The target is an RloB-like protein from Pseudomonadota.

Target sequence: MSKSRPQKQTLLLVGEGHDEEAFLKYLKSQLVGREVGLEVKIKNAKGKGAKHVVEWTIRQAKNADYDRVAVLLDTDQDWTPAVKKQAKSKKIIVLESDPCFEAMLLRLYGVTPERDSKKLKRQFEPYVNNAATNSVNYAEYFNPDALKSKRHLEKTIDQLLILLNT

Starting nanobody, numbered sequentially along the chain: QGQLVESGGGLVQPGGSLRLSCADAGDISTYALMAWYRQAPGKERELVARILKRGEINYADFVKGRFTISRDNAKSTLYLQMNSLKPEDTAMYYCARGDLPGGLELEDFYWGQGTRVTVSA

Co-folded model of the target and the binder:
């Protein structure tokens, strides 16, 4: 006799690069327990700008049925009205890091992000114990309690917390 | 699908209280969020309070403990208890819901028609 049970909601959550992937995996580990009605798959588009992230995500979504699909992407390369329309037409929820991931997270702590990418990386590294690709290094400054207290500062952080609360 | 129907608005003196209700025909326990927004003339809609699917509640800073959002899943109803009302709270109050995958932008929410709250002497 077959047994019917409620299906978990499934979320595909794509990061543009390795830093985003590590951050997203950390948050998943903290916010998405076994008893929660949400199953999250984290993937890394291995960034080449927003257009690539969106197109890659569309192809990934064709390979499996996900209830929801979201991307975390930087706005400083290839984020155009055409790409935004493409994502919306495919029902992809876009979480924008403007101009980029590191800058967004630094603003949570009142740090003015440097415009030079090497200087920006140097600003950011202390907040992730000099290893932004290691998920556990997000715990000190970007834990759920910290993000929840600061969610009003960055719409993308607020939206991410909402997505992971489903 | 459910249509959101607000009620409970009205005219009240400063310091008074009102309780807003928002009835929905659907199962409100399944939505990603439900919220109260308000809009004064000439202003953008702004969040007042919201409750997420798993029960997390967020209030706008201007609420400062005066309002309480709640829901009754059995009655498919969202509430906003508003105490210590001020003239600045005068606005049209809207019930909203966000149900994924439609996105989390205001344009993607489902909205009620609103209930008017007026706080004046």
């Amino acid at each position: 006799m077959s047994k019917s049970r409620p299906q978990k909601q499934t979320l595909l959550l794509v990061g543009e690069g390795h830093d985003e992937e590590a951050f997203l995996k950390y948050l998943k580990s903290q916010l998405v327990g076994r008893e929660v009605g949400l199953e999250v798959k984290i993937k890394n588009a291995k960034g080449k700008g927003a257009k690539h992230v969106v197109e890659w995500t569309i192809r990934q979504a064709k390979n499996a049925d996900y209830d929801r699909v979201a991307v975390l992407l930087d706005t400083d390369q290839d984020w155009t009205p055409a790409v935004k329309k493409q994502a919306k037409s495919k029902k992809i929820i876009v979480l924008e890091s403007d101009p980029c991931f590191e800058a967004m997270l630094l603003r949570l702590y009142g740090v003015t992000p440097e415009r030079d990418s090497k200087k920006l990386k140097r600003q950011f590294e202390p907040y992730v114990n000099n290893a932004a690709t290691n998920s556990v290094n997000y715990a000190e400054y970007f834990n759920p309690d910290a993000l929840k207290s600061k969610r009003h500062l960055e719409k993308t952080i607020d939206q991410l917390l909402i997505l992971l609360n489903t | 699908q459910g249509q959101l129907v607000e009620s409970g608005g009205g005219l009240v003196q400063p310091g008074g209280s009102l309780r807003l209700s928002c009835a929905d025909a659907g199962d409100i326990s399944t939505y990603a969020l439900m919220a109260w927004y308000r809009q004064a003339p000439g202003k953008e809609r702004e969040l007042v309070a919201r409750i997420l699917k798993r029960g997390e509640i967020n209030y706008a800073d201007f609420v400062k403990g005066r309002f309480t959002i709640s829901r009754d899943n059995a009655k498919s109803t969202l509430y906003l208890q508003m105490n210590s009302l001020k003239p600045e709270d005068t606005a049209m109050y809207y019930c909203a819901r966000g149900d994924l995958p439609g996105g989390l932008e205001l344009e993607d929410f489902y909205w009620g028609q609103g209930t008017r709250v007026t706080v004046s002497a």

All structures and outcomes here are computed predictions, and none has been tested by experiment.

Does E56Q/P101L/L104K bring about stronger predicted binding than the starting design? The binder's Glu56, in CDR2, forms salt bridges with target Lys148 and Arg151. In CDR3, Pro101 grazes the surface around target Arg68, and Leu104 rests against target Gln159 and Ile162.

No, predicted binding weakens greatly, and the variant has no reliable placement. Losing the salt bridges or putting a charge against Ile162 could each be responsible. The starting sequence remains the working design.

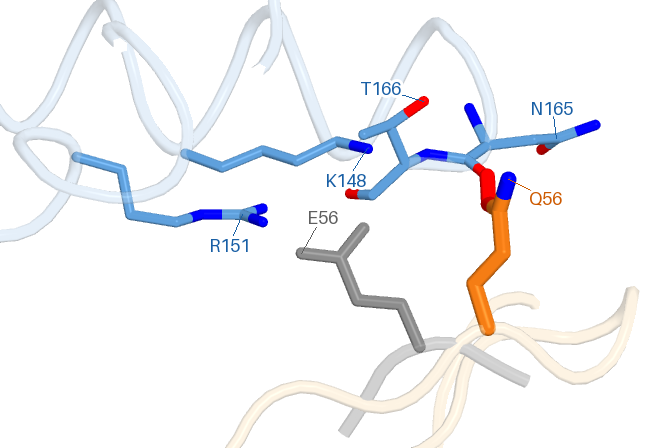
E56Q near target Lys148, Arg151 and Asn165, with the old side chain gray, the new one orange and target residues blue. Each close-up shows one of several predicted models, with close polar atoms joined by dashes; the text goes by what most predictions agree on, which may be fewer bonds.

How does A32N/K53R/P101G change binding? Ala32, in CDR1, only brushes target Thr166, while Lys53, in CDR2, lies against that residue and hydrogen-bonds to its backbone. Pro101 makes only glancing contact.

It boosts predicted binding, and this variant becomes the working design. Asn32 hydrogen-bonds to target Gln9, Arg53 keeps the backbone bond, and Gly101 stays peripheral. Target Asn165 gains a hydrogen bond from binder Glu56 but loses one with Arg54, along with its packing against Leu52. The polar group at position 32 may help, though this variant cannot separate the edits.

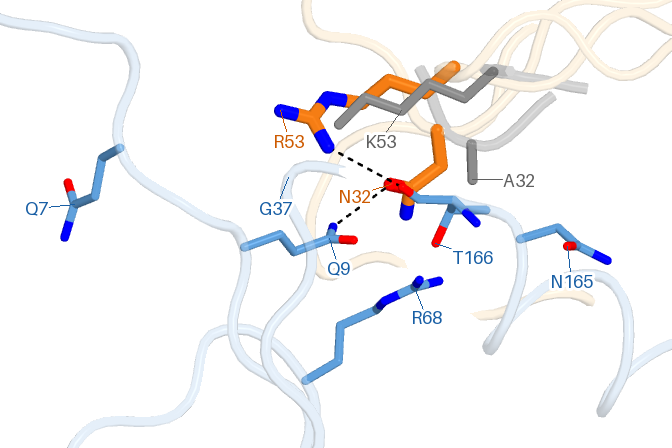
K53R and A32N with target Gln9, Arg68 and Thr166.

Is R50W/E56T/E107D expected to bind more tightly or more loosely than the working design? Arg50, in CDR2, pairs with target Asp158 and leans on Ile162, close to the like charge of Arg151. The binder's Glu56 engages target Arg151 and Asn165, and Glu107, in CDR3, pairs with target Lys88.

Far more loosely, by prediction, with no convincing bound arrangement. Two charges disappear and another sits on a shorter side chain, so disrupted salt bridges are a plausible cause.

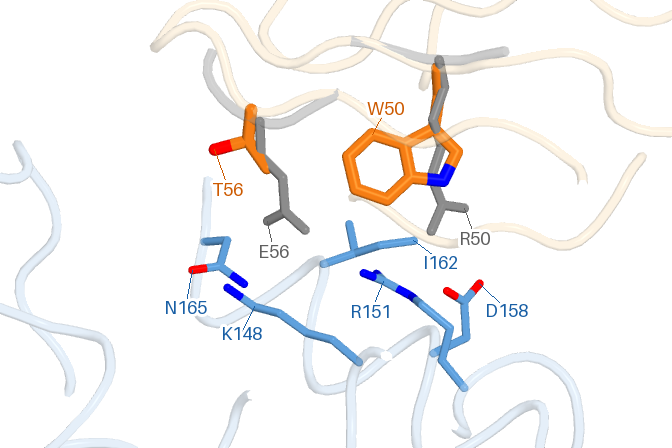
R50W and E56T, overlaid on the working design's pose, with target Arg151, Asp158 and Ile162.

Does T30R strengthen modelled binding? Thr30, in CDR1, has no lasting contact with the target.

No; predicted binding about matches the working design, which keeps Thr30. The arginine only skims target Pro6 and Gln7, probably too lightly to matter.

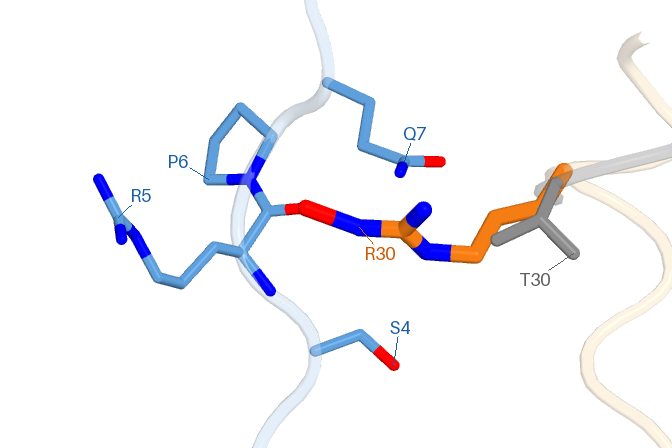
T30R beside target Ser4, Arg5, Pro6 and Gln7.

What does G103N do to binding? Gly103 sits in CDR3, just within reach of target Ile93.

It erodes predicted binding, so glycine stays. Asn103 still only grazes Ile93. The binder's Leu52 and Arg53 pick up contacts, but its Glu105 loses a hydrogen bond to target Gln159. Glycine may allow a loop shape that a residue with a side chain adopts less easily.

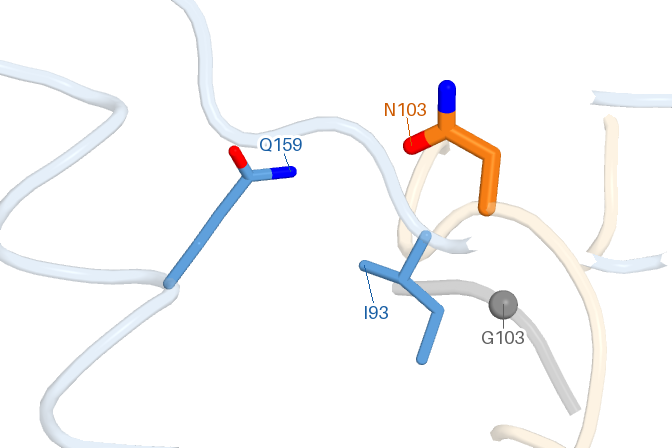
G103N with target Ile93 and Gln159.

Is L52M/E56Y/L100V expected to hold the target more tightly or more loosely? Leu52, in CDR2, rests on target Ile162, Glu56 bonds with target Arg151 and Asn165, and Leu100, in CDR3, lies against target Gln9.

More loosely, the prediction says, and the edits are dropped. Met52 keeps Ile162, and both it and Tyr56 meet target Asn165 and Thr166. However, the salt bridge is gone, Val100 hardly reaches Gln9, and binder Arg53 and Arg54 let go of Thr166. The added contacts, including some at target Arg68, apparently fail to repay these losses.

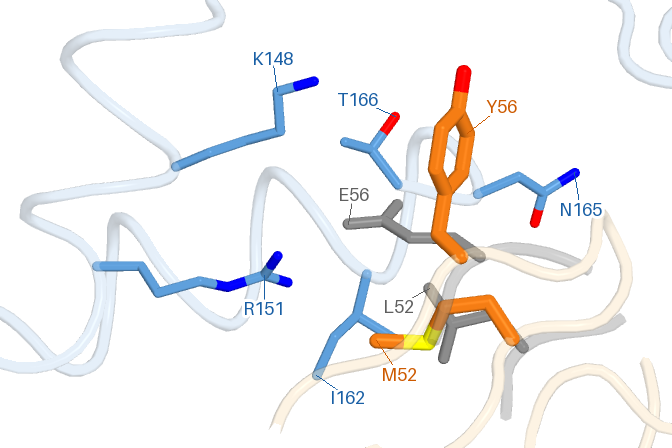
E56Y and L52M with target Arg151, Ile162, Asn165 and Thr166.

Does N58D bring about stronger computed binding? Asn58, in CDR2, lightly touches target Arg151.

No, predicted binding falls sharply, and the variant cannot be placed with confidence. An acid near an arginine looks attractive, and the contacts do not explain this result. Asn58 is kept.

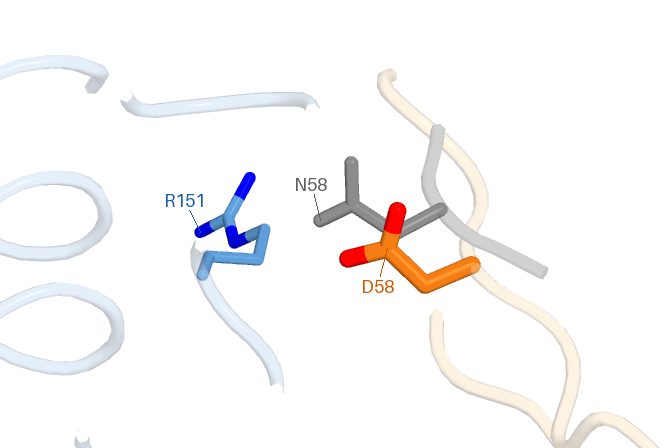
N58D beside target Arg151.

How does R54Q/E105W/E107Q affect binding? Arg54, in CDR2, lies across target Val36, Asn165 and Thr166. In CDR3, Glu105 pairs with target Lys155 and hydrogen-bonds to Gln159, while Glu107 pairs with target Lys88.

It severely erodes predicted binding, leaving no dependable pose, and the working design stands. Removing the acids that face these lysines probably hurts, although losing the long arginine could matter as much.

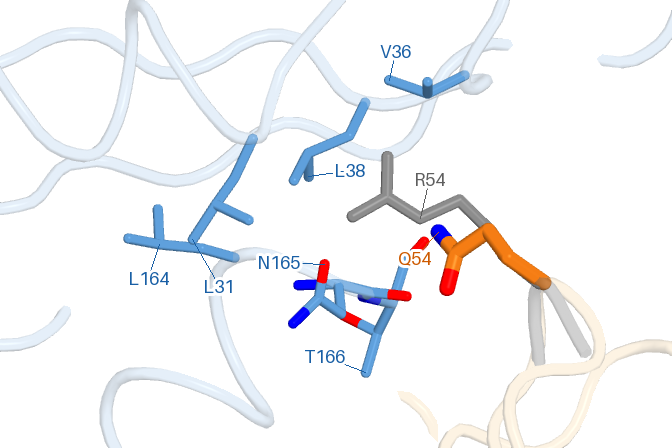
R54Q, overlaid on the working design's pose, with target Val36, Asn165 and Thr166.

Would you say R53L/L100T/G103A is predicted to bind more tightly or more loosely? The binder's Arg53 hydrogen-bonds to the backbone of target Thr166, Leu100 contacts target Gln9, and Gly103 brushes target Ile93.

More loosely, as modelled, so none of the edits is kept. Leu53 sits against Thr166, but its side chain cannot donate a hydrogen bond. Thr100 only skims target Gln9 and Arg68, and Ala103 has no steady partner. Each edit could contribute to the decline.

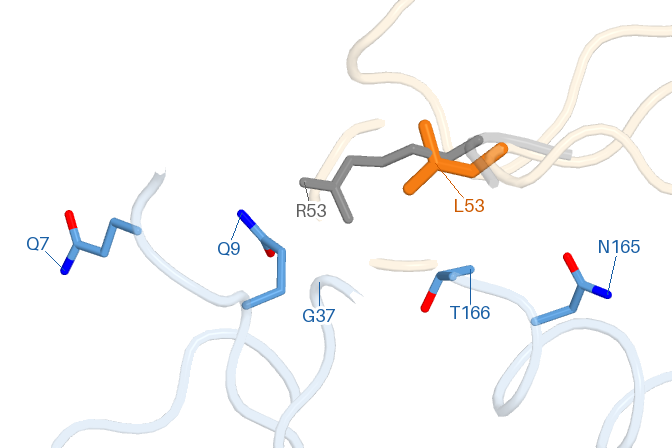
R53L with target Gln9, Gly37 and Thr166.

Does N32A, restoring the original alanine, strengthen modelled binding? The binder's Asn32 currently hydrogen-bonds to target Gln9.

No, predicted binding weakens, and Asn32 stays. Alanine loses that bond and merely grazes target Thr166, although binder Leu52 regains target Asn165. Because this variant isolates position 32, it suggests that the polar amide supplies part of the earlier gain.

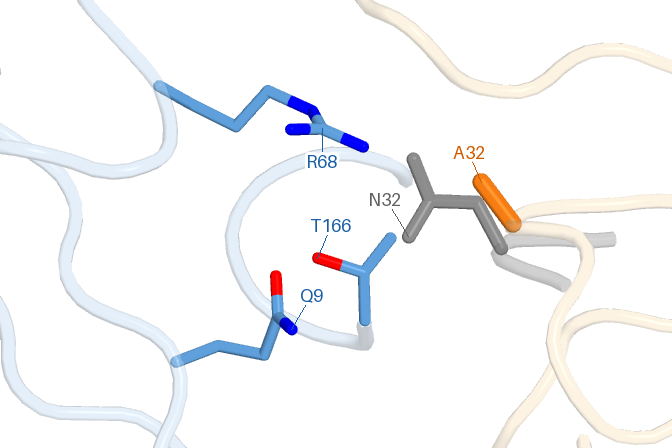
N32A with target Gln9, Arg68 and Thr166.

How does M34Q change binding? Met34 belongs to CDR1 and makes no consistent contact with the target.

It boosts predicted binding and joins the working design. Gln34 has no steady target contact either, but the interface shifts. Binder Asn32 now hydrogen-bonds to target Arg68, Leu52 meets target Asn165, and Glu56 recovers its salt bridge to target Lys148, while Arg53 loses its bond to target Thr166. The effect is presumably indirect, perhaps through the way the loops are supported.

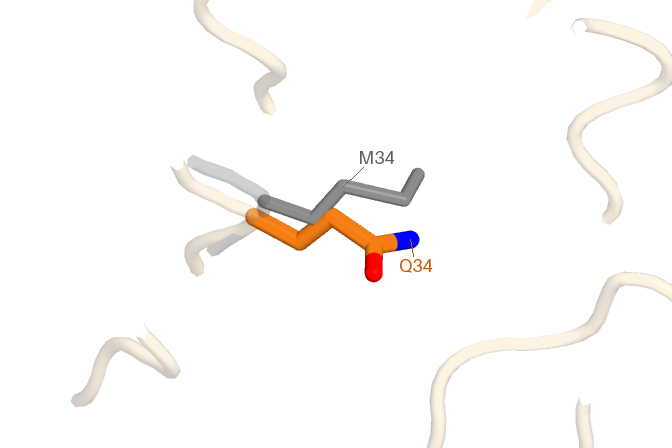
M34Q in the binder, with no target residue near enough to draw.

In this new setting, is G103N expected to bind more tightly or more loosely? The binder's Gly103 still only brushes target Ile93.

Much more loosely, by prediction, and glycine is again retained. Asn103 makes faint contact with target Lys88, Ile92 and Ile93. Target Arg68 loses its hydrogen bonds to binder Asn32 and the Gly102 backbone, and Glu56 parts from target Lys148. The repeated loss supports the idea that this loop needs glycine's flexibility.

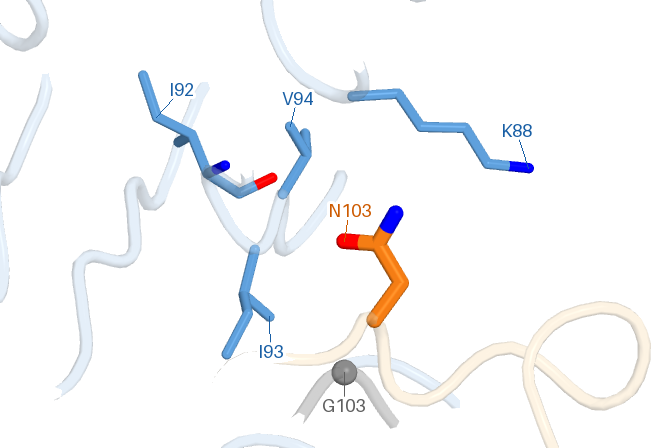
G103N with target Lys88, Ile92, Ile93 and Val94.

Does D99S give stronger predicted binding? Asp99, in CDR3, is in marginal contact with target Arg68.

No, computed binding weakens, so Asp99 remains. Ser99 gains a backbone hydrogen bond to Arg68, but binder Asn32 trades its own bond there for contact with target Thr166, and Glu56 loses target Lys148. The aspartate may help through longer-range attraction or by organizing the loop.

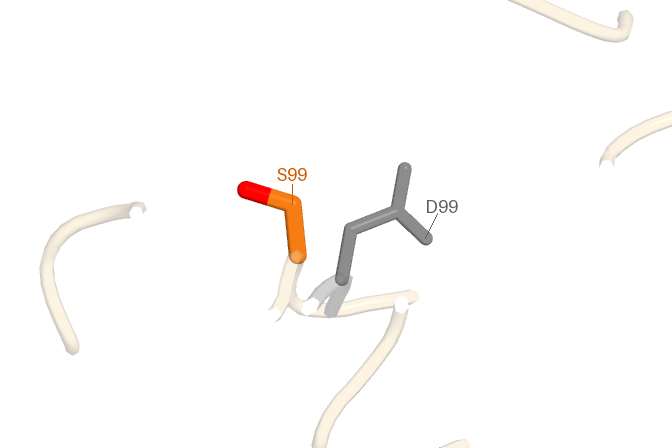
D99S in the binder, with no target residue near enough to draw.

What effect does N32R/E56T/L104Q have on binding? The binder's Asn32 bonds to target Arg68, and Glu56 to target Lys148, Arg151 and Asn165. Its Leu104 nestles among target Ile93, Gln159, Ile162 and Leu163.

It greatly erodes predicted binding, with no trustworthy complex, and the variant is set aside. Any of the edits could be responsible: one brings like charges together, one removes salt bridges, and one puts a polar amide into a largely hydrophobic patch.

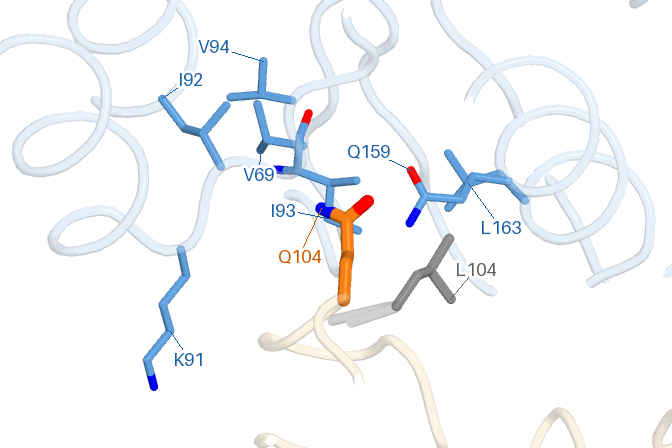
L104Q, overlaid on the working design's pose, with target Ile93, Gln159 and Leu163.

Is tighter or looser binding expected from L33D/R54S/E107D? Leu33, in CDR1, presses on target Ile162. The binder's Arg54 rests on target Val36 and Asn165 and bonds to the backbone of Leu164 and Asn165, while Glu107 pairs with target Lys88.

Far looser binding is predicted, without a settled pose, so the working design is unchanged. A charge against Ile162 is probably costly, and the shorter serine and aspartate may fall short of their partners.

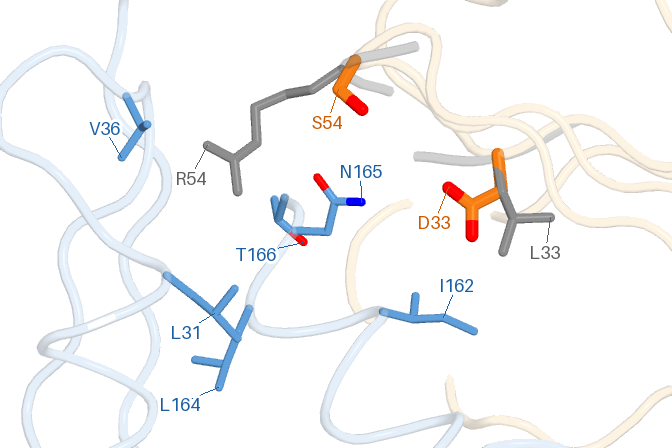
R54S and L33D, overlaid on the working design's pose, with target Val36, Ile162, Leu164 and Asn165.

Does L104G bring about stronger computed binding? The binder's Leu104 contacts target Ile93, Gln159, Ile162 and Leu163.

No, predicted binding drops steeply, and no reliable pose emerges, so leucine stays. Glycine removes the side chain and may also loosen the loop. The large losses in variants carrying lysine or glutamine here likewise fit a need for hydrophobic bulk.

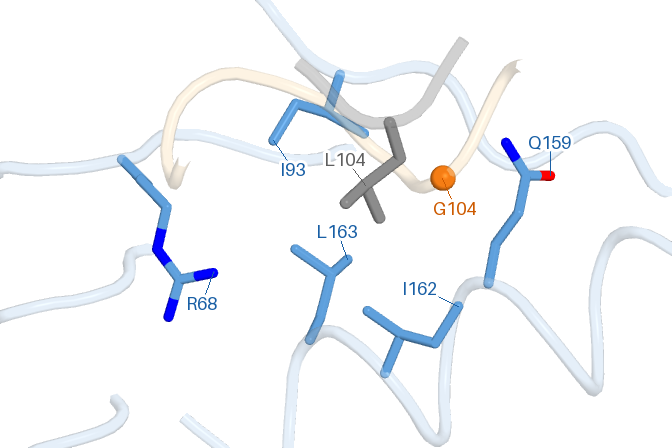
L104G with target Ile93, Gln159, Ile162 and Leu163.

The best design overall carries A32N/M34Q/K53R/P101G. It is predicted to bind far better than the start, with a confidently modelled interface.

Final sequence: QGQLVESGGGLVQPGGSLRLSCADAGDISTYNLQAWYRQAPGKERELVARILRRGEINYADFVKGRFTISRDNAKSTLYLQMNSLKPEDTAMYYCARGDLGGGLELEDFYWGQGTRVTVSA

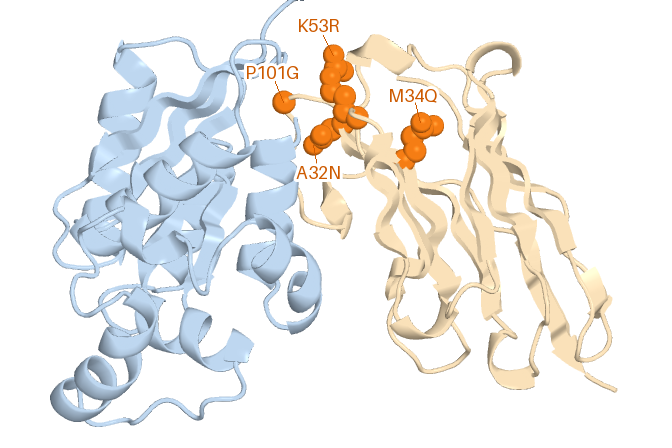
The whole final complex, with the target pale blue, the binder pale orange and side chains that differ from the start as orange spheres.

What, then, does this target want from a binder? The predictions favor a hydrophobic center, with binder Leu33, Leu52 and Leu104 gathered around target Ile162; the evidence is most direct for Leu104. Around it they favor complementary charges: binder Glu56 facing Lys148 and Arg151, Glu105 facing Lys155, Glu107 and Asp108 facing Lys88, and Arg50 facing Asp158, with Arg54 reaching the target backbone. None of these charged residues is edited alone, so their individual worth is uncertain.

Single edits support a hydrogen-bonding Asn32 in the binder, along with Gln34, Asn58, Asp99 and Gly103, which matter despite little or no target contact. The predictions disfavor stripping away the salt bridges, putting polar or tiny residues in the hydrophobic center, adding a side chain at position 103, or introducing an aspartate at position 58 merely because a target arginine is near.